The target is a MoaB/Mog domain-containing protein from an Oscillospiraceae bacterium, and the sequence used here may be just one domain of it. The binding site spans two helical stretches and the neighbouring strands, with many hydrophobic side chains and some polar and charged ones.

Target sequence: MNKMKCDLIFYLARRTSYCEKALKKQLEELSLGLNQVTASTTPVMLGEKLIESLNRCNLVFIIGGLGFTGKNGLSDVLSMALSATKVTSSDIRKLKNNVGKQYGYLIRCGKQMIVALPDKPEELSEMFSPALVKCIKDTYSIQ

Starting design, a 68-residue minibinder: NSKSAIYYLIIFIFGLFGVKPTSKQKKEIKKFIKESDDDDETFLSFFKKLLKKLGLSEILQALESITQ

Structure prediction before any mutation:
Amino acid sequence: MNKMKCDLIFYLARRTSYCEKALKKQLEELSLGLNQVTASTTPVMLGEKLIESLNRCNLVFIIGGLGFTGKNGLSDVLSMALSATKVTSSDIRKLKNNVGKQYGYLIRCGKQMIVALPDKPEELSEMFSPALVKCIKDTYSIQ
Amino acid sequence: NSKSAIYYLIIFIFGLFGVKPTSKQKKEIKKFIKESDDDDETFLSFFKKLLKKLGLSEILQALESITQ
């Protein structure tokens, strides 16, 4: 089978070159390729980029934007969406960050998955826990 | 379940576009998700149909311009 590819969107991100390298290393270990890398500095642009990416890829990573609160930040909106459910699900959950303070986030809709990660390479690498790796492998039938 | 995940993804994307759905729109979104039965449909196609049903023509036109 051909190697599956995913998209990466940087949102208000710093250290993008280092973060991209860290993500690529994790993707190689998962036998996944990187398709397009895009960037956004506003929520509307992020929404447009996300929908474009979901149109061409099943798996999309968003790096950055999690350290901001309020209108431009992602963590409040994602956290509120998760707290509206009574049960944590493998399809909608926070991702533990044992290195830093910011949670990551996962939303899985059938075969489409969005993973939101902090823009610090060490934190990003550590957040590819066995649980996240298993979730990705199971969703996409990767050995 | 996967239908709950779709609802929250829609709410997240609306939040990115600065749209706060009304209670009526939230009910319409949930109904639309529940009635959807095309497992092969892309999220983009599904989302465009939803935007049309909700009368959100500005967002729909923006999406059609960037995806054509």
């Amino acid at each position: 089978m051909n190697k599956m590819k995913c998209d990466l969107i940087f949102y208000l991100a710093r250290r993008t070159s280092y973060c991209e390298k860290a993500l690529k290393k994790q993707l190689e270990e998962l036998s996944l390729g990187l398709n397009q890398v895009t960037a956004s500095t506003t929520p509307v642009m992020l929404g447009e980029k996300l929908i474009e990416s979901l149109n061409r890829c099943n798996l999309v990573f968003i790096i950055g934007g999690l350290g901001f609160t309020g209108k431009n930040g992602l963590s409040d909106v994602l956290s509120m969406a998760l707290s509206a459910t009574k049960v944590t699900s493998s399809d909608i959950r926070k991702l533990k960050n044992n290195v830093g303070k910011q949670y990551g986030y996962l939303i899985r809709c059938g075969k489409q998955m969005i993973v939101a990660l902090p823009d610090k390479p060490e934190e990003l690498s550590e957040m590819f826990s066995p649980a996240l790796v298993k979730c990705i492998k199971d969703t996409y039938s990767i050995q | 379940n996967s239908k709950s995940a779709i609802y929250y993804l829609i709410i997240f994307i609306f939040g990115l576009f600065g749209v706060k759905p009304t209670s009526k729109q939230k009910k319409e979104i949930k109904k639309f998700i529940k009635e959807s039965d095309d497992d092969d449909e892309t999220f983009l196609s599904f989302f465009k149909k939803l935007l049309k049903k909700l009368g959100l023509s500005e967002i729909l036109q923006a999406l059609e311009s960037i995806t054509q």

The binder lays its first helix across the site, with further contacts from its third and fourth helices. All structures here are generated by a model, and every effect on binding is predicted from them, not measured. Each variant is compared with the parent, the best design up to that point.

What happens with Leu16→Ser, when this first-helix leucine rests against the target's Pro43, Leu46 and Gly47 and shares a backbone hydrogen bond with Val44? The result is a large predicted loss. The model cannot place the variant reliably, probably because a small, polar serine leaves a hydrophobic patch uncovered.

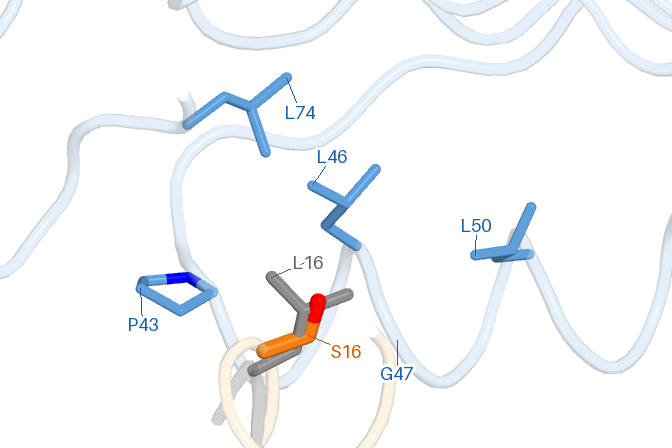
Leu16→Ser near target Pro43, Leu46 and Gly47, with the old side chain gray, the new one orange and target residues blue. These views use one predicted model apiece and draw its polar contacts as dashes; some don't hold up in repeat predictions, and the text doesn't count them.

How does the binder respond to Ala5→Phe, where the alanine touches the target's Ile92? A predicted loss follows. No dependable binding arrangement emerges, and a plausible reading is that the ring is too bulky to sit this close to the target's strands.

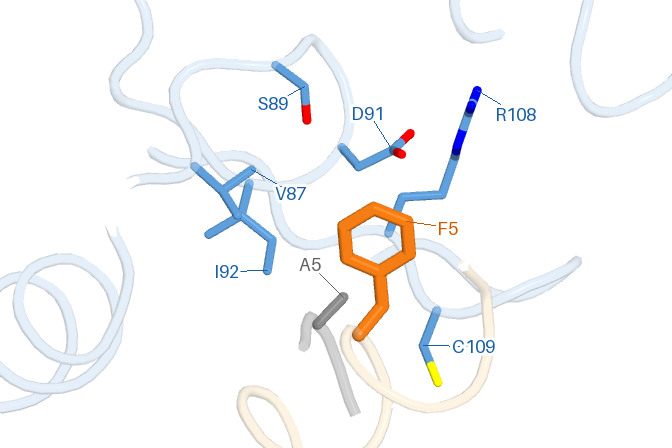
Ala5→Phe near target Ile92, Arg108 and Cys109.

What about Ser4→Trp together with Phe17→Ser? Binder Ser4 only grazes target Ile92, while Phe17 lies across Val44, Gly47, Glu48 and Ile51. The pair brings a large predicted loss and an uncertain placement. Removing the broad phenylalanine contact is a likely cause, but the tryptophan may contribute too.

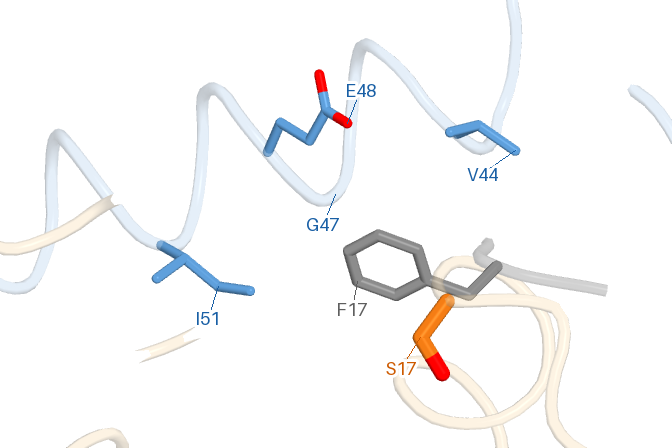
Phe17→Ser near target Val44, Gly47, Glu48 and Ile51.

Where does Leu9→Glu lead, given that the leucine nestles against the target's Cys109 and Ile114? It leads to a large predicted loss, with no trustworthy complex. Burying a carboxylate among nonpolar side chains would strip it of water without offering a partner in return.

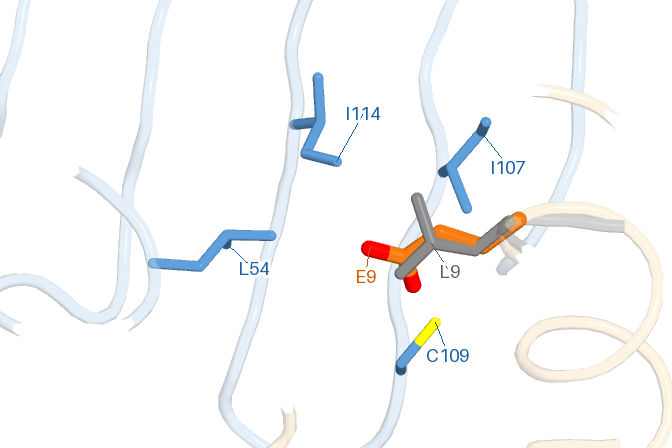
Leu9→Glu, laid onto the parent's pose, near target Leu54, Cys109 and Ile114.

Suppose the same position takes Leu9→Ile, alongside Phe43→Asn in the third helix, where the ring meets target Leu54? This gives a predicted loss, and the binder's position is again unresolved. Isoleucine alters the shape of one hydrophobic contact and asparagine makes another polar, so either could be responsible.

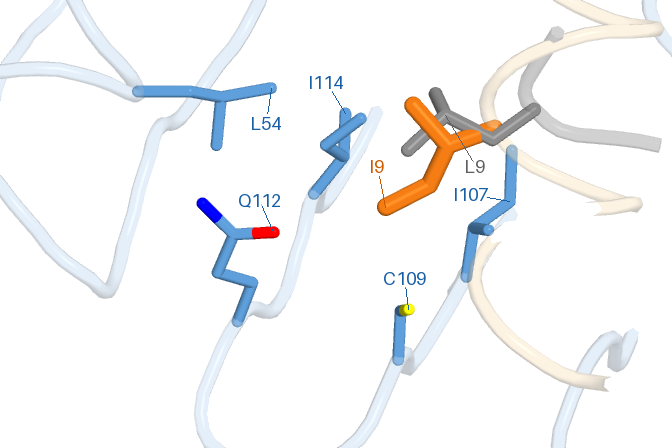
Leu9→Ile near target Leu54, Cys109 and Ile114.

How does Leu16→Lys fare at the patch formed by target Pro43, Leu46 and Gly47? The predicted loss is large. The model finds no convincing fit, perhaps because lysine's long hydrocarbon stem ends in a charge that this surface cannot accommodate.

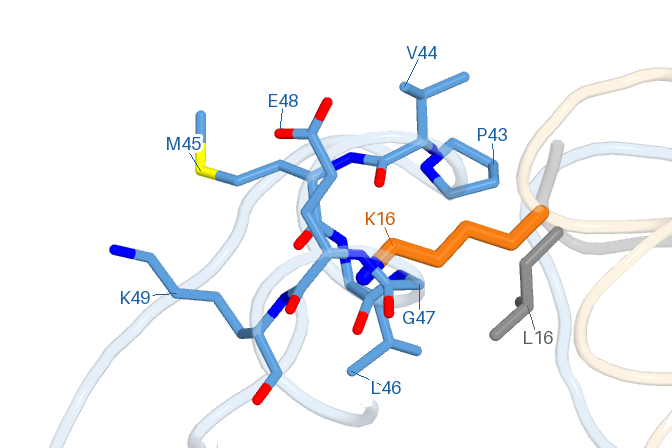
Leu16→Lys, laid onto the parent's pose, beside target residues Pro43 through Lys49.

What if Leu16→Ile, at that same patch, is combined with Leu44→Ile, where the binder's third helix touches target Asn55? Together they produce a predicted loss and leave the docking in doubt. Both move a side-chain branch closer to the backbone, which may suit the helices or the packing less well, though their effects cannot be separated here.

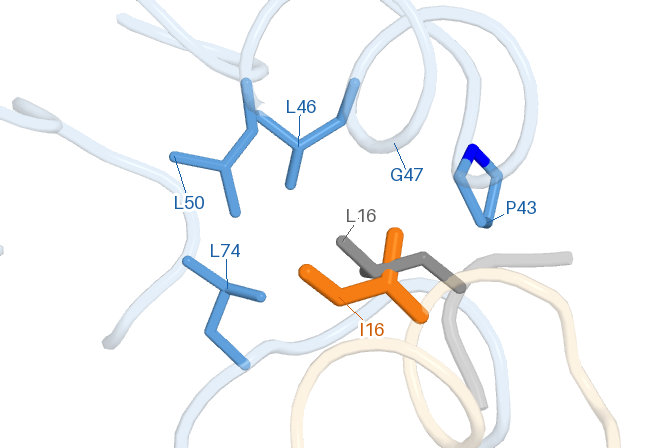
Leu16→Ile near target Pro43, Leu46, Gly47 and Leu50.

And Ile66→Arg, in the fourth helix, where the isoleucine leans on the target's Glu48 and Glu52? Here there is a large predicted gain, and the variant becomes the parent. Arginine keeps the contact with Glu48 and forms salt bridges to both glutamates, which apparently outweigh the nearby positive charge of target Lys49. Elsewhere, binder Ser4 now meets Val87, Tyr7 meets Thr85, and Tyr8 hydrogen bonds to the backbone of Leu78.

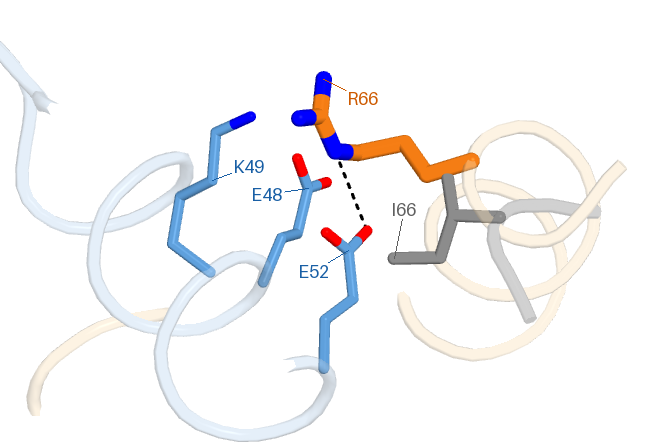
Ile66→Arg near target Glu48, Lys49 and Glu52.

With Arg66 in place, what does Leu16→Phe do where the leucine covers target Pro43, Leu46 and Gly47? It causes a large predicted loss. No reliable binding geometry appears, suggesting that a broad, rigid ring fits this space less well than leucine.

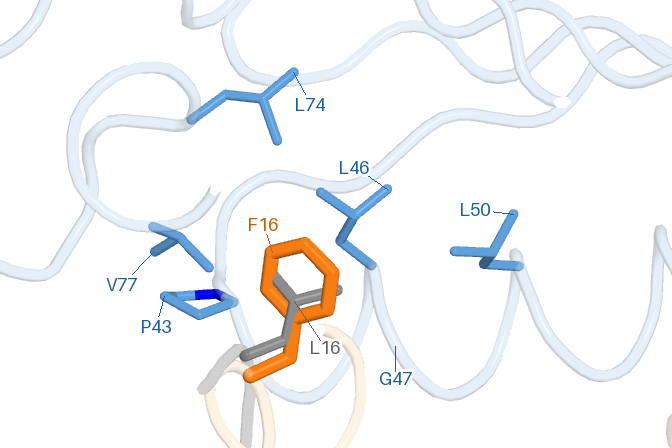
Leu16→Phe near target Pro43, Leu46, Gly47 and Val77.

What comes of Tyr8→Leu with Phe17→Val? Besides its hydrogen bond to target Leu78, the tyrosine contacts Ala81, Leu82, Thr85, Ile92 and Ile107, while the phenylalanine covers Val44, Gly47, Glu48 and Ile51. A large predicted loss results, without a well-defined complex. Two rings have given way to smaller side chains, probably leaving gaps, but neither substitution can be blamed individually.

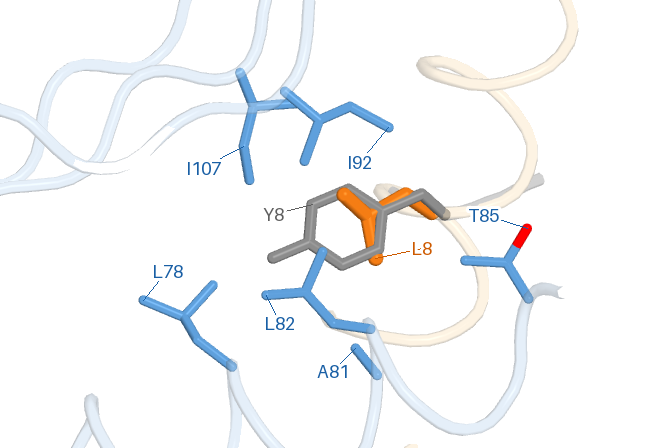
Tyr8→Leu near target Leu78, Ala81, Leu82, Ile92 and Ile107.

How does Leu16→Ile behave on its own, replacing the leucine against target Pro43, Leu46 and Gly47? It is a large predicted loss, and the model cannot settle the binder on the site. The two side chains have identical atoms, so the position of the branch seems to matter.

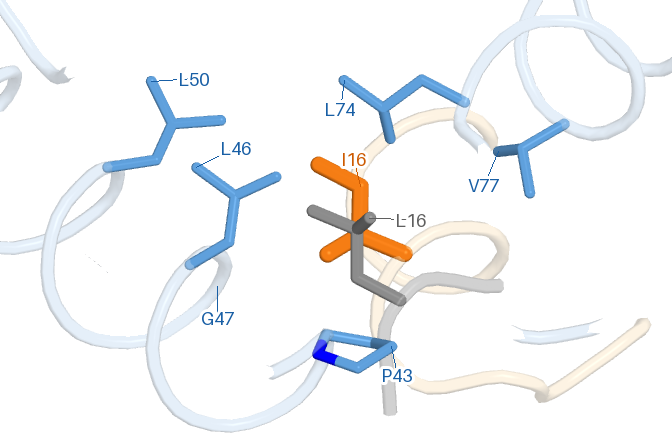
Leu16→Ile near target Pro43, Leu46, Leu50 and Val77.

What of Leu16→Met, which offers those same target residues a flexible, unbranched chain? This too is a large predicted loss with an uncertain placement. Along with the isoleucine and phenylalanine results, it suggests that hydrophobicity is not enough without leucine's forked shape.

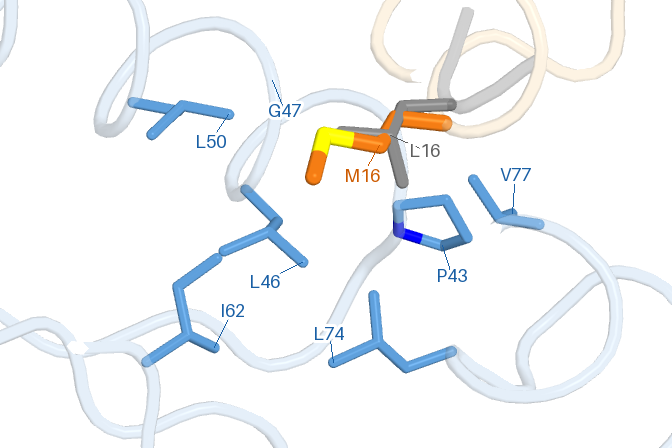
Leu16→Met near target Pro43, Leu46, Leu50 and Leu74.

What is the effect of Tyr8→Phe, removing the hydroxyl from a residue that hydrogen bonds to target Leu78 and sits among Ala81, Leu82, Thr85, Ile92 and Ile107? A predicted gain makes this the new parent. The hydrogen bond and the Thr85 contact disappear, but the ring now rests against Leu78 and keeps its other neighbours. Binder Phe12 also reaches Ile107, while Ser4 slips away from Val87. In such a nonpolar pocket, burying the hydroxyl may have cost more than its bond repaid.

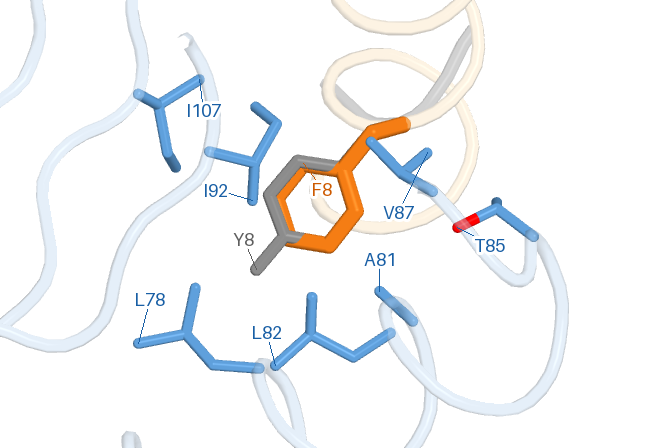
Tyr8→Phe near target Leu78, Ala81, Leu82, Ile92 and Ile107.

What does Ser23→Lys do in the second helix, where the serine has no lasting contact with the target? Predicted binding is essentially unchanged, and the parent stays. The lysine finds no steady partner either, as one would expect away from the interface.

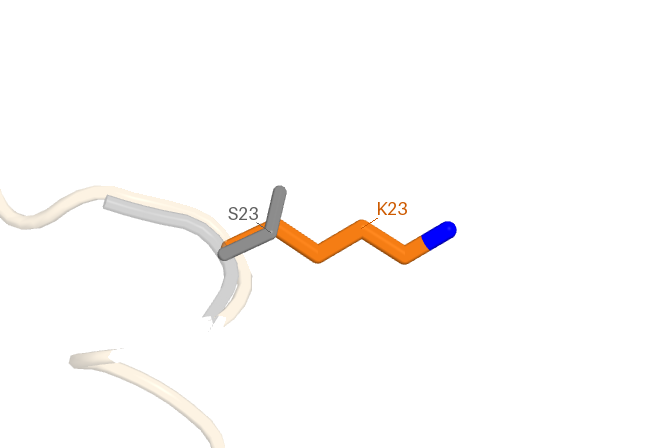
Ser23→Lys, with no target residue close enough to be drawn.

How does Leu16→Phe fare in the Phe8 parent, whose leucine touches target Val77 as well as Pro43, Leu46 and Gly47? The answer is a predicted loss. The ring keeps those contacts and the backbone bond to Val44, and adds Leu74. However, binder Ala5 loses Ile92 and Leu9 loses Ile114, so the extra bulk may shift the helix at the expense of its other end.

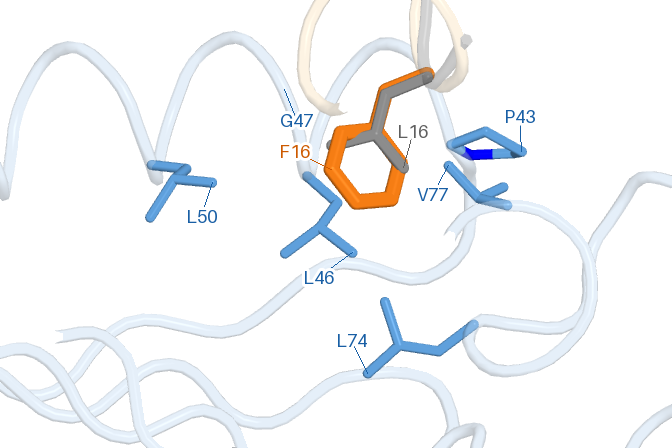
Leu16→Phe near target Pro43, Leu46, Leu74 and Val77.

What follows from Ala5→Ser with Thr42→Gly? The alanine touches target Ile92 and Cys109, and the threonine, in a binder loop, hydrogen bonds to Asn55. The pair yields a predicted gain, and both substitutions are carried forward. Ser5 gives up Ile92, keeps Cys109 and hydrogen bonds to the backbone of Arg108. Gly42 hardly reaches Asn55, but the backbones of binder Phe43 and Leu44 now hydrogen bond to it, perhaps because glycine lets the loop adjust. Either substitution, or both, could account for the gain.

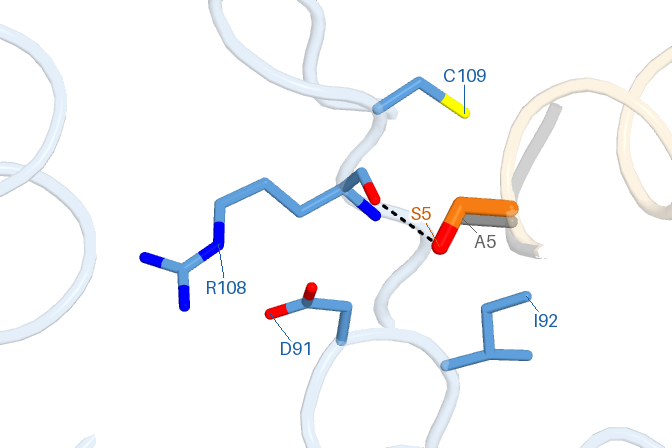
Ala5→Ser near target Ile92, Arg108 and Cys109.

What happens when Leu16→Phe is joined by Arg66→Leu, altering both the contact with target Pro43, Leu46, Gly47 and Val77 and the residue bridging Glu48 and Glu52? The combination is a predicted loss. Phe16 again adds Leu74, while Leu66 touches Glu48 but cannot form salt bridges. Binder Phe12 picks up Ala81, yet it and Ile13 lose Leu50, and Ser5 loses its bond to Arg108. Earlier variants make both substitutions plausible contributors.

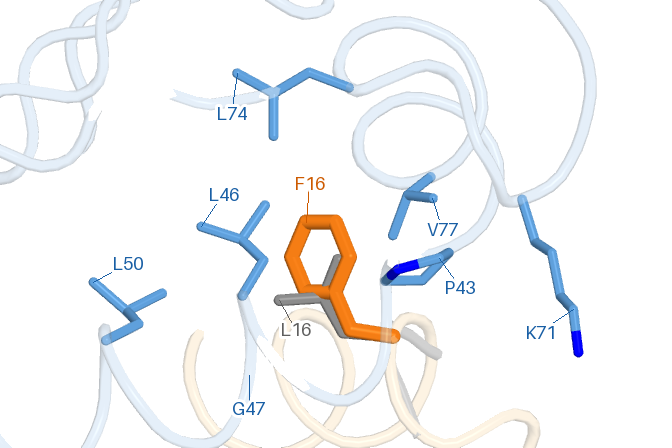
Leu16→Phe near target Pro43, Leu46, Leu50, Leu74 and Val77.

What about Lys26→Val, where the second-helix lysine just brushes the target's Ala84? There is no appreciable predicted change, so the parent is kept. Valine makes no persistent contact, and the original one was probably too marginal to matter.

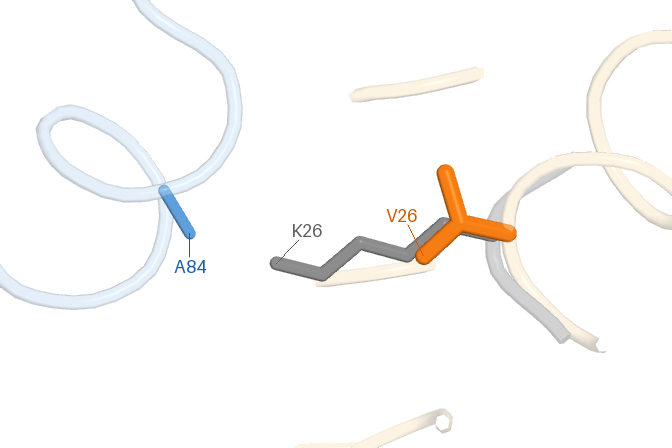
Lys26→Val near target Ala84.

And Ser4→Glu, at a serine that only skims the target's Val87? The prediction stays about level, and the substitution is not adopted. Glutamate lies against Val87 and hydrogen bonds to the backbone of Thr88, while binder Ser5 gains Ile92 and Phe8 gains Val87. The contacts do not explain why no benefit follows.

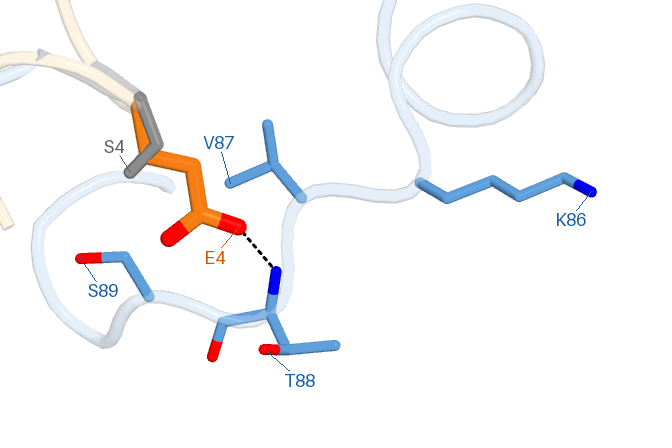
Ser4→Glu near target Lys86, Val87, Thr88 and Ser89.

The best design overall carries Ala5→Ser, Tyr8→Phe, Thr42→Gly and Ile66→Arg. It shows a large predicted gain over the start, and its interface is modelled with confidence.

Final design: NSKSSIYFLIIFIFGLFGVKPTSKQKKEIKKFIKESDDDDEGFLSFFKKLLKKLGLSEILQALESRTQ

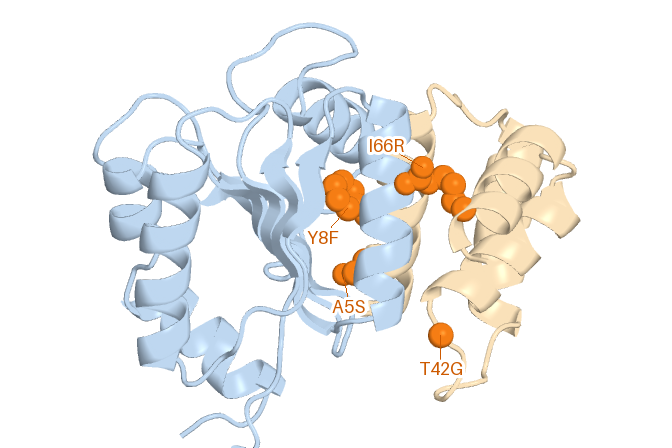
The whole final complex, with the target pale blue, the binder pale orange and side chains that differ from the start as orange spheres.

What, then, does this target want from a binder? The predictions favor a closely fitted hydrophobic face on the first helix. Binder position 8 does best with phenylalanine among target Leu78, Leu82, Ile92 and Ile107. Position 16 prefers leucine against Pro43, Leu46 and Gly47 over serine, lysine, isoleucine, methionine or phenylalanine. Leu9 and Phe17 appear worth keeping, although Phe17 was only changed alongside other residues. Binder Phe12 and Ile13, never varied, cover the area around target Leu50, while Phe43, Leu44, Phe47 and Leu63 gather around Ile51.

Around that core, the predictions favor polar groups with suitable partners, above all arginine at binder position 66 facing target Glu48 and Glu52. A small serine at position 5 and glycine at 42 are favored as a pair, with hydrogen bonds to the target's Arg108 backbone and, through the binder's adjacent backbone, to Asn55. They argue against charge at positions 9 and 16, a bulky ring at 5 or 16, and shrinking the aromatic contacts. Single substitutions at peripheral positions 4, 23 and 26 make little predicted difference, and extra contacts alone are no guarantee of a predicted gain.